User: What surface does this antibody Fv cover on coenzyme PQQ synthesis protein D (PqqD) from an unclassified Roseburia?

Advisor: It lies across an extended loop and the neighboring helices, where hydrophobic side chains sit among amides and acids. Every structure and every effect on binding described here is computed, not measured.

User: The target sequence is: MNTTKNYQLRQAAGEYWLIRMDQQRFVYEKPIMLNEVGAMIWQQYMQGQTEKGIAALLQQTYGIDDQEAYQDVQQFIRQLREQGII

The starting Fv is: VH: QVQLQESGPGLVKPSETLSVTCTVSGGSILSRNTSWGWIRQPPGKGLEWIGSIDYEGIARYNPSLKSRVTISVDTSKNQFSLKLSSVTAADTAVYYCARAFQDNNPNTINIGDYVIDHWGQGTLVTVSS VL: DIQMTQSPSTLSASVGDSVTITCRASQSISSNLAWYQQKPGKAPKLLIYKASTLQSGVPSRFSGSGSGTEFTLTISSLQPDDFATYYCQQYGTRRLTFGQGTKLEIK

The predicted pose of the binder on its target:
């Protein structure tokens, strides 16, 4: 069965949240909390940026080493896939 | 209750490799959202982070030590270890192992944000001829 | 890398005083700052994380504030047990850094 999930990023109470928009009335998925770096990776990835392109933006924004930023992006995307979010 | 205990030789000769092992009890070294680290403190001086390794095996090292440091995990023994090569007297310090934990919000996907919440008792390693 | 600068390096005070220790980051770390207390011959102990959140079991006379690049630890109504060395530490990246420490001494 092909199931497509629709998550939207929201900022509330000083934190970032991924909220599943296609939830059913009696089956509820709790919002997923992201930190600022996670939220930036999510936004760029949903806009179609490559993992390397996102890593370059993290380096420009936070001063993170190129290879470390790429590893962080890869780890974040892997976690999203393992949890079925993407 | 997570507990950490350092073990290893207290004396290392110059130019040799310093090796310390941390045994973890009361929790798994593979626990999600954890990082396992080494911090040192030369006598009478401040704290210096050496490096850490997370639950997925991703390591980060202090740039000033990176060429000489390796952190490894032995999951079968629930241990992680520090090796620091080519030591000099400047490497004489108390070596602490530590656990760091990400935000304890139960439904979180984060990168970074590890705060040290548990320390071992520390072990003095002296580099001397 | 993010450098952490603490001031003062040494602070003398009496029991019952209130003191403030400051920590400055070389770039913004949001609220990803921790404070540790260390007594001679002992491992550091976590006091505060996320700049202002008190660790369980830590007395309420300890408080933290700040965000971005400037942070403070305040200890009100000093007790004899509070004379120790205090470290700030950033965890805004995976490369952790400590401040150089502030030794709080009895006057």
């Amino acid at each position: 069965m092909n199931t497509t999930k629709n998550y939207q990023l929201r900022q509330a109470a000083g934190e970032y949240w991924l909220i599943r928009m296609d939830q059913q009335r009696f089956v509820y998925e709790k919002p997923i909390m992201l930190n600022e770096v996670g939220a930036m990776i999510w936004q760029q990835y949903m806009q179609g940026q490559t993992e390397k392109g996102i890593a370059a933006l993290l380096q420009q924004t936070y001063g993170i080493d190129d290879q470390e930023a790429y590893q962080d992006v890869q780890q974040f995307i892997r976690q999203l896939r393992e949890q079925g979010i993407i | 209750q997570v507990q950490l205990q350092e073990s290893g030789p207290g004396l290392v000769k110059p130019s040799e490799t310093l090796s310390v092992t941390c045994t973890v009890s009361g929790g798994s070294i593979l626990s999600r959202n954890t990082s396992w680290g080494w911090i040192r403190q030369p006598p009478g001086k401040g704290l210096e982070w050496i490096g850490s390794i997370d639950y997925e095996g991703i390591a980060r090292y202090n740039p000033s030590l990176k060429s000489r440091v390796t952190i490894s995990v032995d999951t079968s023994k629930n241990q992680f270890s520090l090796k620091l090569s080519s030591v000099t007297a400047a490497d004489t310090a108390v070596y602490y192992c530590a656990r760091a934990f990400q935000d304890n919000n139960p439904n979180t996907i984060n990168i970074g944000d590890y705060v040290i919440d548990h320390w071992g008792q520390g072990t003095l390693v002296t580099v001397s001829s | 890398d993010i450098q952490m600068t603490q001031s003062p390096s040494t602070l003398s005070a009496s029991v019952g005083d209130s003191v403030t220790i400051t920590c400055r980051a070389s770039q913004s770390i949001s609220s990803n700052l921790a404070w540790y207390q260390q007594k001679p011959g002992k491992a550091p102990k976590l006091l505060i994380y996320k700049a202002s959140t008190l660790q369980s079991g830590v007395p309420s006379r300890f408080s933290g504030s700040g965000s971005g690049t400037e942070f403070t630890l305040t200890i009100s109504s000093l007790q004899p047990d509070d004379f120790a060395t205090y470290y700030c530490q950033q965890y805004g990246t995976r490369r952790l850094t400590f401040g150089q420490g502030t030794k709080l001494e009895i006057k």

How are residues identified?

Advisor: Numbering is sequential along each chain, with no antibody scheme. Binder residues are marked heavy or light, and unmarked ones are the target's. Each design is compared with the reference, the best so far.

User: Heavy Ile109, in CDR-H3, touches Ile32, Phe76 and Gln83 and pairs its backbone with Met33. Should I worry that heavy Ile109Met might wreck binding?

Advisor: Yes, binding is predicted to worsen. Methionine keeps the backbone bond and reaches Leu34, Phe76, Gln79, Leu80 and Gln83, but leaves Ile32, while heavy Asp103 and heavy Asn105 lose Met33. A stiffer, branched side chain may seat this loop better.

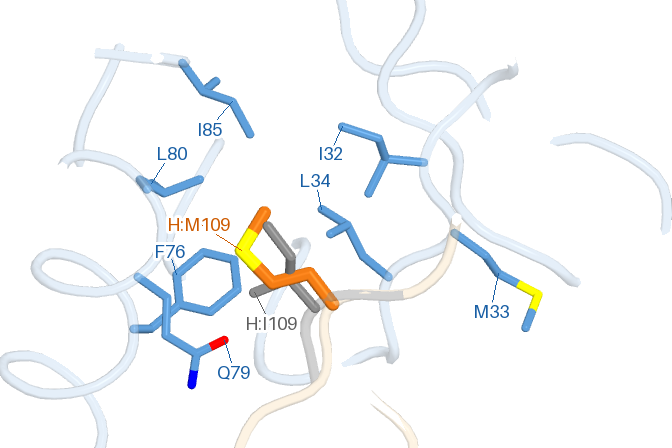
Heavy Ile109Met near Ile32, Leu34 and Phe76, with the old side chain gray, the new one orange and target residues blue. In every panel, a dashed line is a polar contact in that particular model; the text follows the consensus of the predictions, so the two can differ.

User: Heavy Arg60, in CDR-H2, forms salt bridges with Glu68 and Asp72 and hydrogen bonds to Gln71. Does heavy Arg60Tyr strengthen binding?

Advisor: No, predicted binding gets weaker. Tyrosine rests against Glu68 and hydrogen bonds to Asp72, but this acidic patch probably prefers a positive charge.

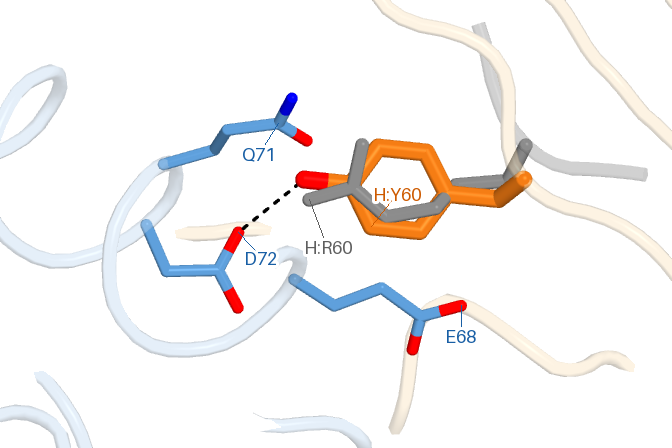
Heavy Arg60Tyr beside Glu68, Gln71 and Asp72.

User: Heavy Asp103 leans on Met33. Does heavy Asp103Glu undermine what the reference does well?

Advisor: Yes, the prediction is worse. The longer acid finds no steady partner, though heavy Lys66 gains salt bridges to Asp65 and Glu68. The contacts don't clearly explain the decline.

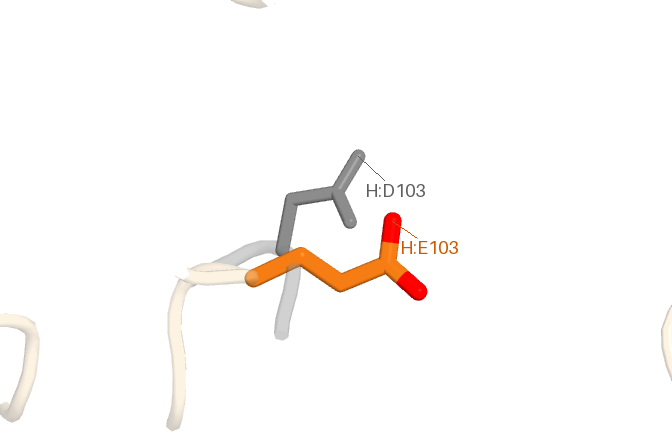
Heavy Asp103Glu, with the old binder laid onto the new pose and no target residue close enough to draw.

User: Heavy Asn110 touches Asn35 and hydrogen bonds to its backbone. Would swapping to heavy Asn110Leu improve our hit?

Advisor: Yes, it is a predicted improvement and becomes the reference. Leucine gives up the hydrogen bond but lies against both Leu34 and Asn35, so nonpolar cover seems worth more on this stretch of loop.

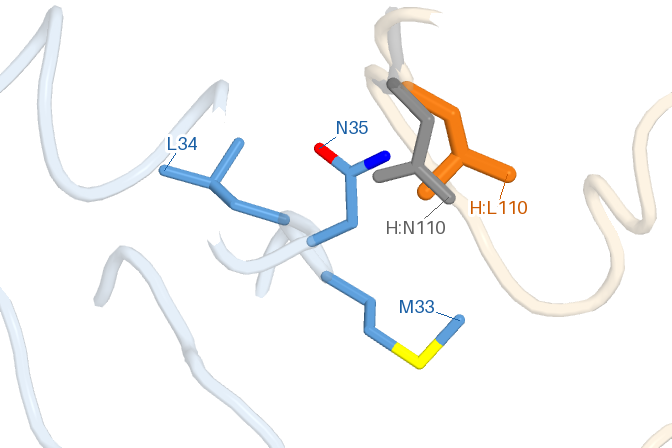
Heavy Asn110Leu next to Met33, Leu34 and Asn35.

User: Heavy Ile111 nestles against Val37, Asp72, Gln75 and Phe76, and its backbone bonds to Asn35. Is heavy Ile111Pro cause for worry?

Advisor: Yes, binding is predicted to be far worse, and the Fv has no reliable placement. Proline lacks a backbone NH and restricts the loop, which could disrupt the bond to Asn35.

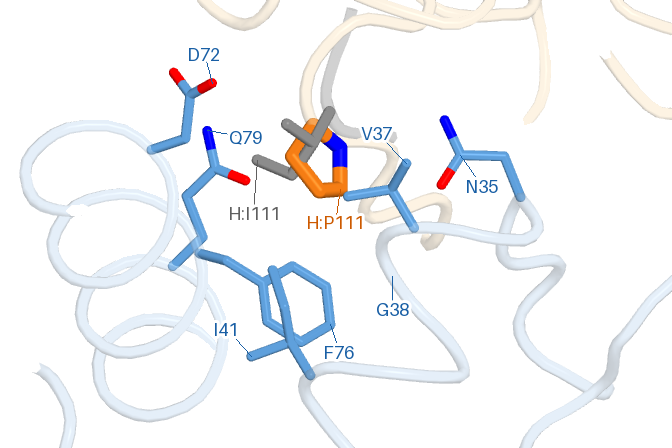
Heavy Ile111Pro with Asn35, Val37, Asp72 and Phe76.

User: Heavy Glu56 hydrogen bonds to Gln75 and forms a salt bridge with Arg78. Does heavy Glu56Tyr strengthen binding?

Advisor: No, predicted binding is much weaker. Tyrosine turns up on a different patch, among Val37, Leu58, Tyr62, Ile64 and Asp72, and light Arg94 loses its salt bridge to Asp72. That suggests the bulky ring disturbs the whole pose.

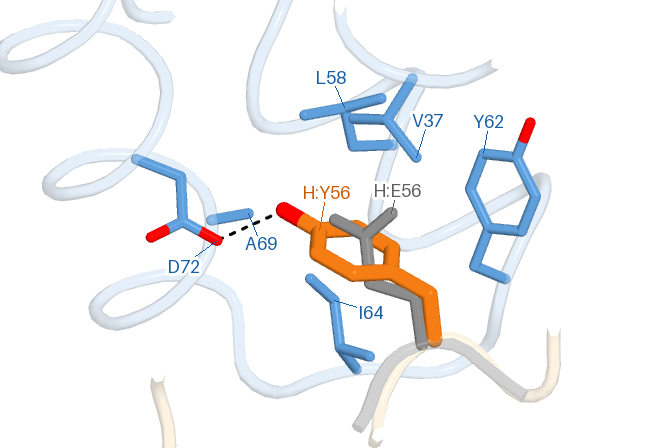
Heavy Glu56Tyr near Val37, Tyr62 and Asp72, with the old binder laid onto the new pose.

User: Light Arg94 pairs with Asp72, and heavy Glu56 with Gln75 and Arg78. Do heavy Glu56Asp and light Arg94Gly together undermine the reference?

Advisor: No, the design is predicted to keep pace, so the reference stays. Aspartate retains both partners, while glycine loses the salt bridge and only grazes Asn35. That bridge may be dispensable, or the edits may offset each other.

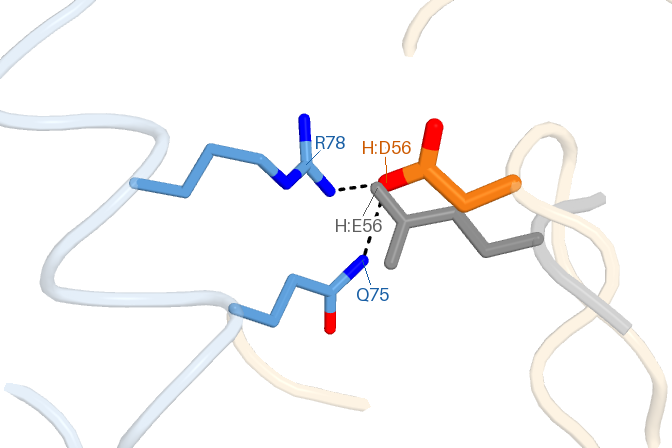
Heavy Glu56Asp beside Gln75 and Arg78.

User: Would trading that heavy-chain acid facing Arg78 for a base, with heavy Glu56Arg, improve our hit?

Advisor: No, it is a large predicted setback. Arginine still touches Gln75 but loses the hydrogen bond and salt bridge. A long, positive side chain probably sits badly beside Arg78.

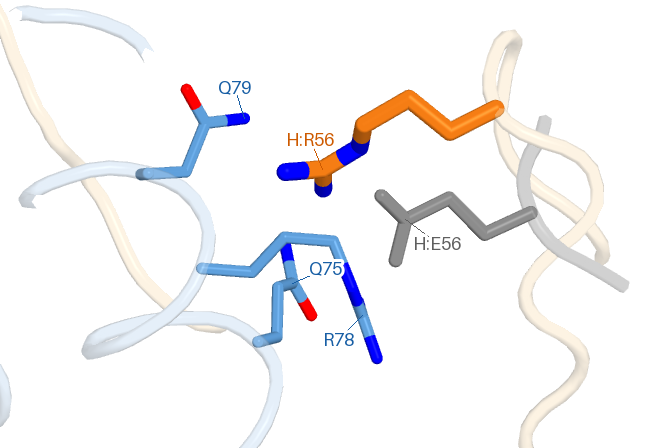
Heavy Glu56Arg with Gln75, Arg78 and Gln79.

User: In the reference, heavy Ile109 sits among Ile32, Leu34, Phe76, Gln79, Leu80 and Gln83. Might heavy Ile109Arg wreck binding?

Advisor: Yes, binding is predicted to worsen greatly. Arginine keeps Leu34 and the Met33 backbone bond and hydrogen bonds to Gln83, but abandons Ile32, Phe76 and Leu80. This largely hydrophobic pocket seems a poor home for a charge.

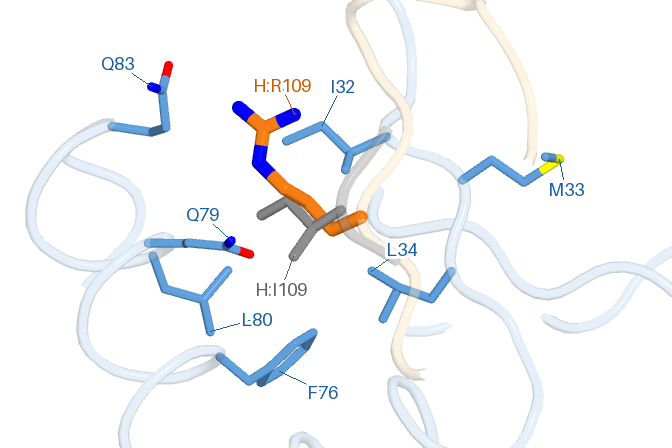
Heavy Ile109Arg near Leu34, Phe76, Leu80 and Gln83.

User: Heavy Gly112 has no steady target contact. Does heavy Gly112Ser strengthen binding?

Advisor: No, predicted binding gets far weaker. Serine just brushes Asp72, while heavy Ile111 loses Gln75 and light Arg95 loses Ile64. Those changes seem small for such a drop, so the loop may need glycine's backbone freedom or small size.

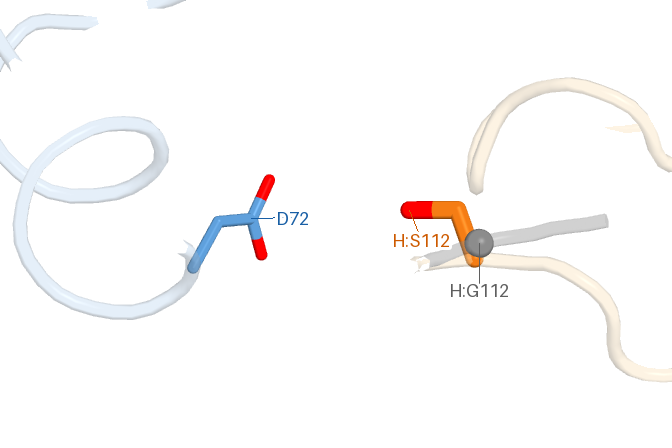
Heavy Gly112Ser beside Asp72.

User: Heavy Glu56 holds Gln75 and Arg78, and heavy Ile109 fills the pocket by Phe76. Do heavy Glu56Leu and heavy Ile109Thr undermine the reference?

Advisor: Yes, severely in the prediction, which leaves the pose uncertain. One edit removes a charge partner and the other makes a pocket residue smaller and more polar. Either or both could be responsible.

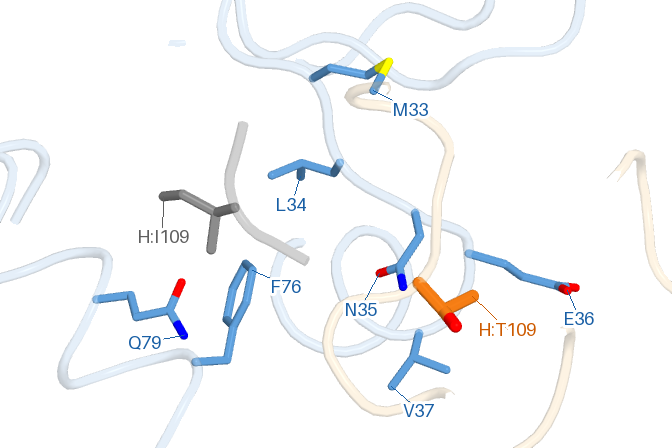
Heavy Ile109Thr near Met33, Leu34 and Phe76, with the variant laid onto the earlier design's pose.

User: Heavy Ile111 touches Val37, Asp72, Gln75 and Phe76. Would swapping to heavy Ile111Val improve our hit?

Advisor: Yes, it is a predicted improvement and the new reference. Valine keeps the backbone bond to Asn35 and all those neighbors except Gln75. New contacts don't explain the gain, but the smaller branched side chain may fit more comfortably.

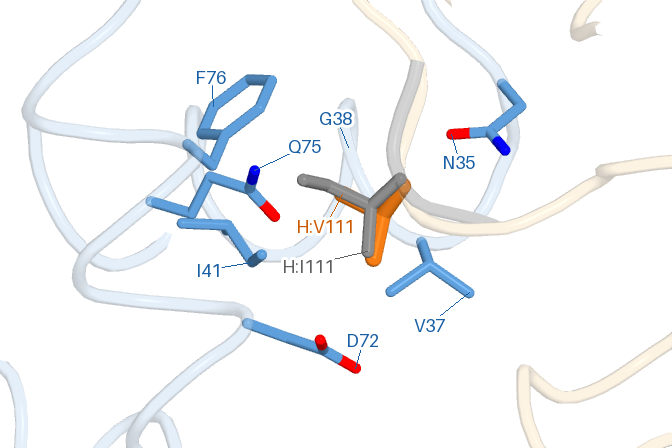
Heavy Ile111Val among Asn35, Val37, Asp72 and Phe76.

User: Heavy Asp113 hydrogen bonds to Asn35. Should heavy Asp113Lys worry me?

Advisor: Yes, binding is predicted to be much worse. Lysine touches Asn35 without that bond, and heavy Leu110 slips off Leu34. A short hydrogen bond acceptor probably helps hold the loop in place.

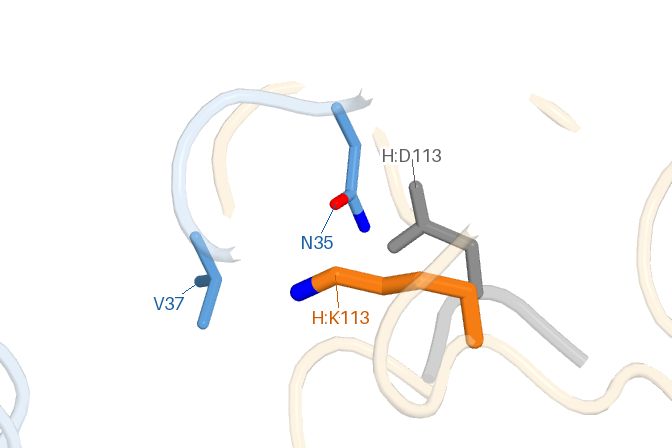
Heavy Asp113Lys near Asn35 and Val37.

User: Heavy Arg60 engages Glu68, Gln71 and Asp72, and heavy Leu110 covers Leu34 and Asn35. Do heavy Arg60Glu and heavy Leu110Gln strengthen binding?

Advisor: No, predicted binding is far weaker, with no dependable pose. An acid facing two acids is a plausible cause, but the loss of leucine can't be separated from it.

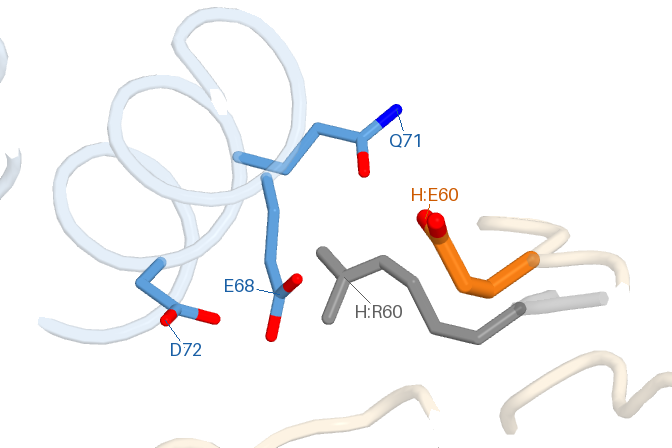
Heavy Arg60Glu with Glu68, Gln71 and Asp72.

User: Does heavy Leu110Ile, at that same spot over Leu34 and Asn35, undermine the reference?

Advisor: Yes, it is predicted to bind less well. Isoleucine touches the same residues, so the contacts give no explanation. Branching next to the backbone may suit this position less than leucine's shape does.

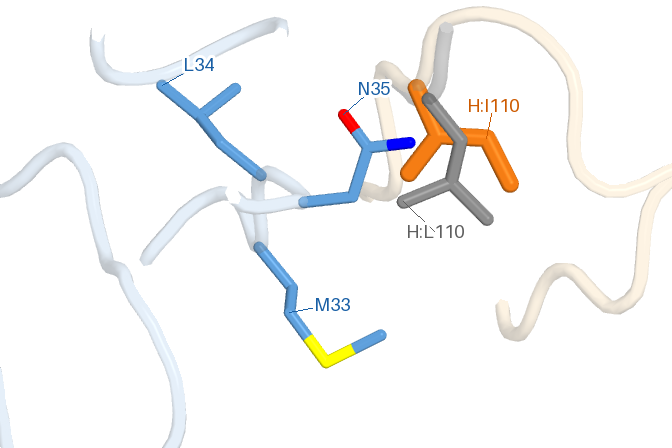
Heavy Leu110Ile next to Met33, Leu34 and Asn35.

User: Heavy Asn105 only skims Met33. Would heavy Asn105Leu improve our hit?

Advisor: No, it is predicted to be a lateral change, and the reference stays. Leucine makes fuller contact with Met33, but this spot may be too peripheral to matter.

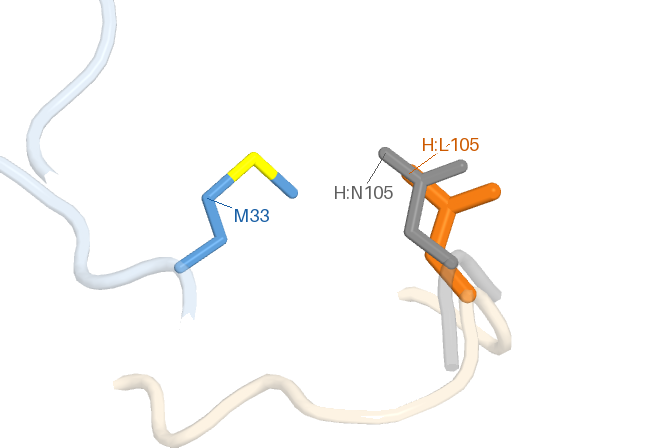
Heavy Asn105Leu beside Met33.

User: Heavy Glu56 engages Gln75 and Arg78 but lies close to the like-charged Glu82. Light Gly92, in CDR-L3, has no steady contact. Might heavy Glu56Asp with light Gly92Ile wreck binding?

Advisor: No, the pair is predicted to enhance it and becomes the reference. Light Ile92 settles against Val37 and Tyr62, light Thr93 gains Ile64, and heavy Val111 reaches Ile41. Heavy Asp56 hardly meets Gln75, losing the salt bridge but also the closeness to Glu82. The added hydrophobic contact is a plausible reason, though neither edit is tested alone.

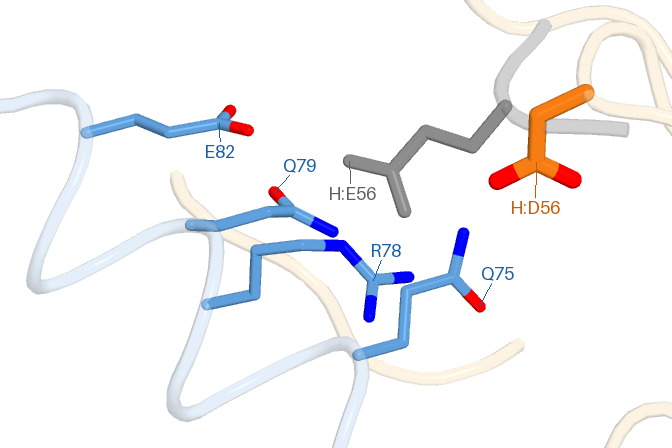
Heavy Glu56Asp with Gln75, Arg78 and Glu82.

User: Heavy Arg60 now touches Glu68 and pairs with Asp72, and heavy Leu110 rests on Asn35. Do heavy Arg60Tyr and heavy Leu110Lys strengthen binding?

Advisor: No, predicted binding gets weaker. Tyrosine trades the salt bridge for a hydrogen bond, lysine still touches Asn35, and heavy Asp113 loses its bond to Asn35. The tyrosine edit also hurts alone, so lysine's share is unclear.

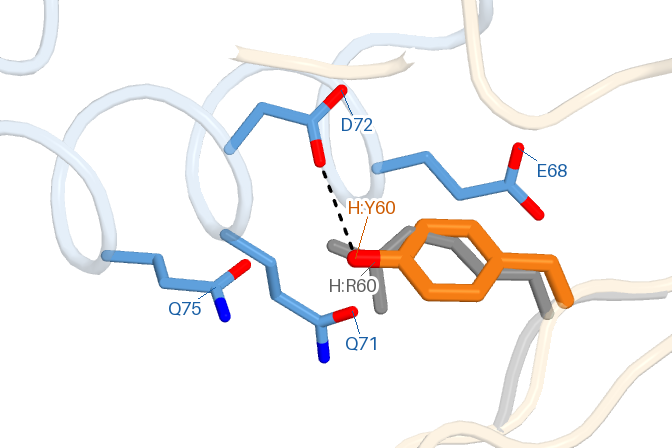
Heavy Arg60Tyr near Glu68, Gln71 and Asp72.

User: Which design comes out best overall?

Advisor: The one carrying heavy Glu56Asp, heavy Asn110Leu, heavy Ile111Val and light Gly92Ile. It is predicted to bind far better than the start, with a confidently modelled interface.

Its sequence is: VH: QVQLQESGPGLVKPSETLSVTCTVSGGSILSRNTSWGWIRQPPGKGLEWIGSIDYDGIARYNPSLKSRVTISVDTSKNQFSLKLSSVTAADTAVYYCARAFQDNNPNTILVGDYVIDHWGQGTLVTVSS VL: DIQMTQSPSTLSASVGDSVTITCRASQSISSNLAWYQQKPGKAPKLLIYKASTLQSGVPSRFSGSGSGTEFTLTISSLQPDDFATYYCQQYITRRLTFGQGTKLEIK

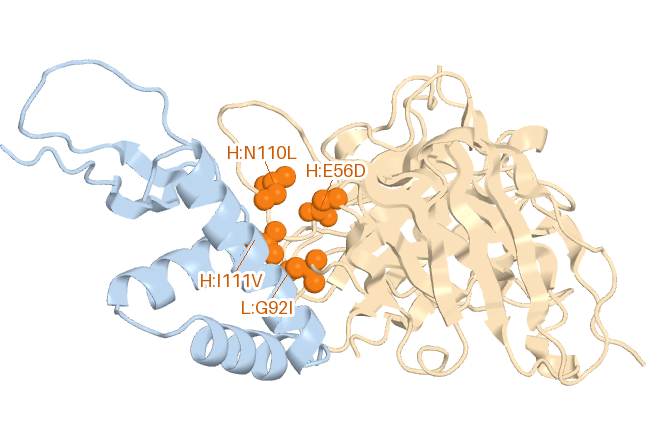
The whole final complex, with the target pale blue, the binder pale orange and side chains that differ from the start as orange spheres.

User: What does this target want from a binder?

Advisor: The predictions favor a CDR-H3 whose backbone bonds to Met33 and Asn35, with well-shaped hydrophobic side chains: heavy Ile109 between Ile32 and Phe76, heavy Leu110 over Asn35, and heavy Val111 against Val37, Ile41 and Phe76. Heavy Gly112 seems to support that loop, and heavy Asp113 supplies a short acceptor for Asn35.

Around this core, they favor positive charge toward Glu68 and Asp72, especially from heavy Arg60. They also favor light Ile92 against Val37 and Tyr62 together with the small acid heavy Asp56, although those gain only as a pair.

On the heavy chain, they argue against tyrosine or arginine at 56, losing the charge at 60, methionine or arginine at 109, isoleucine at 110, proline at 111, even a serine at 112, and lysine at 113.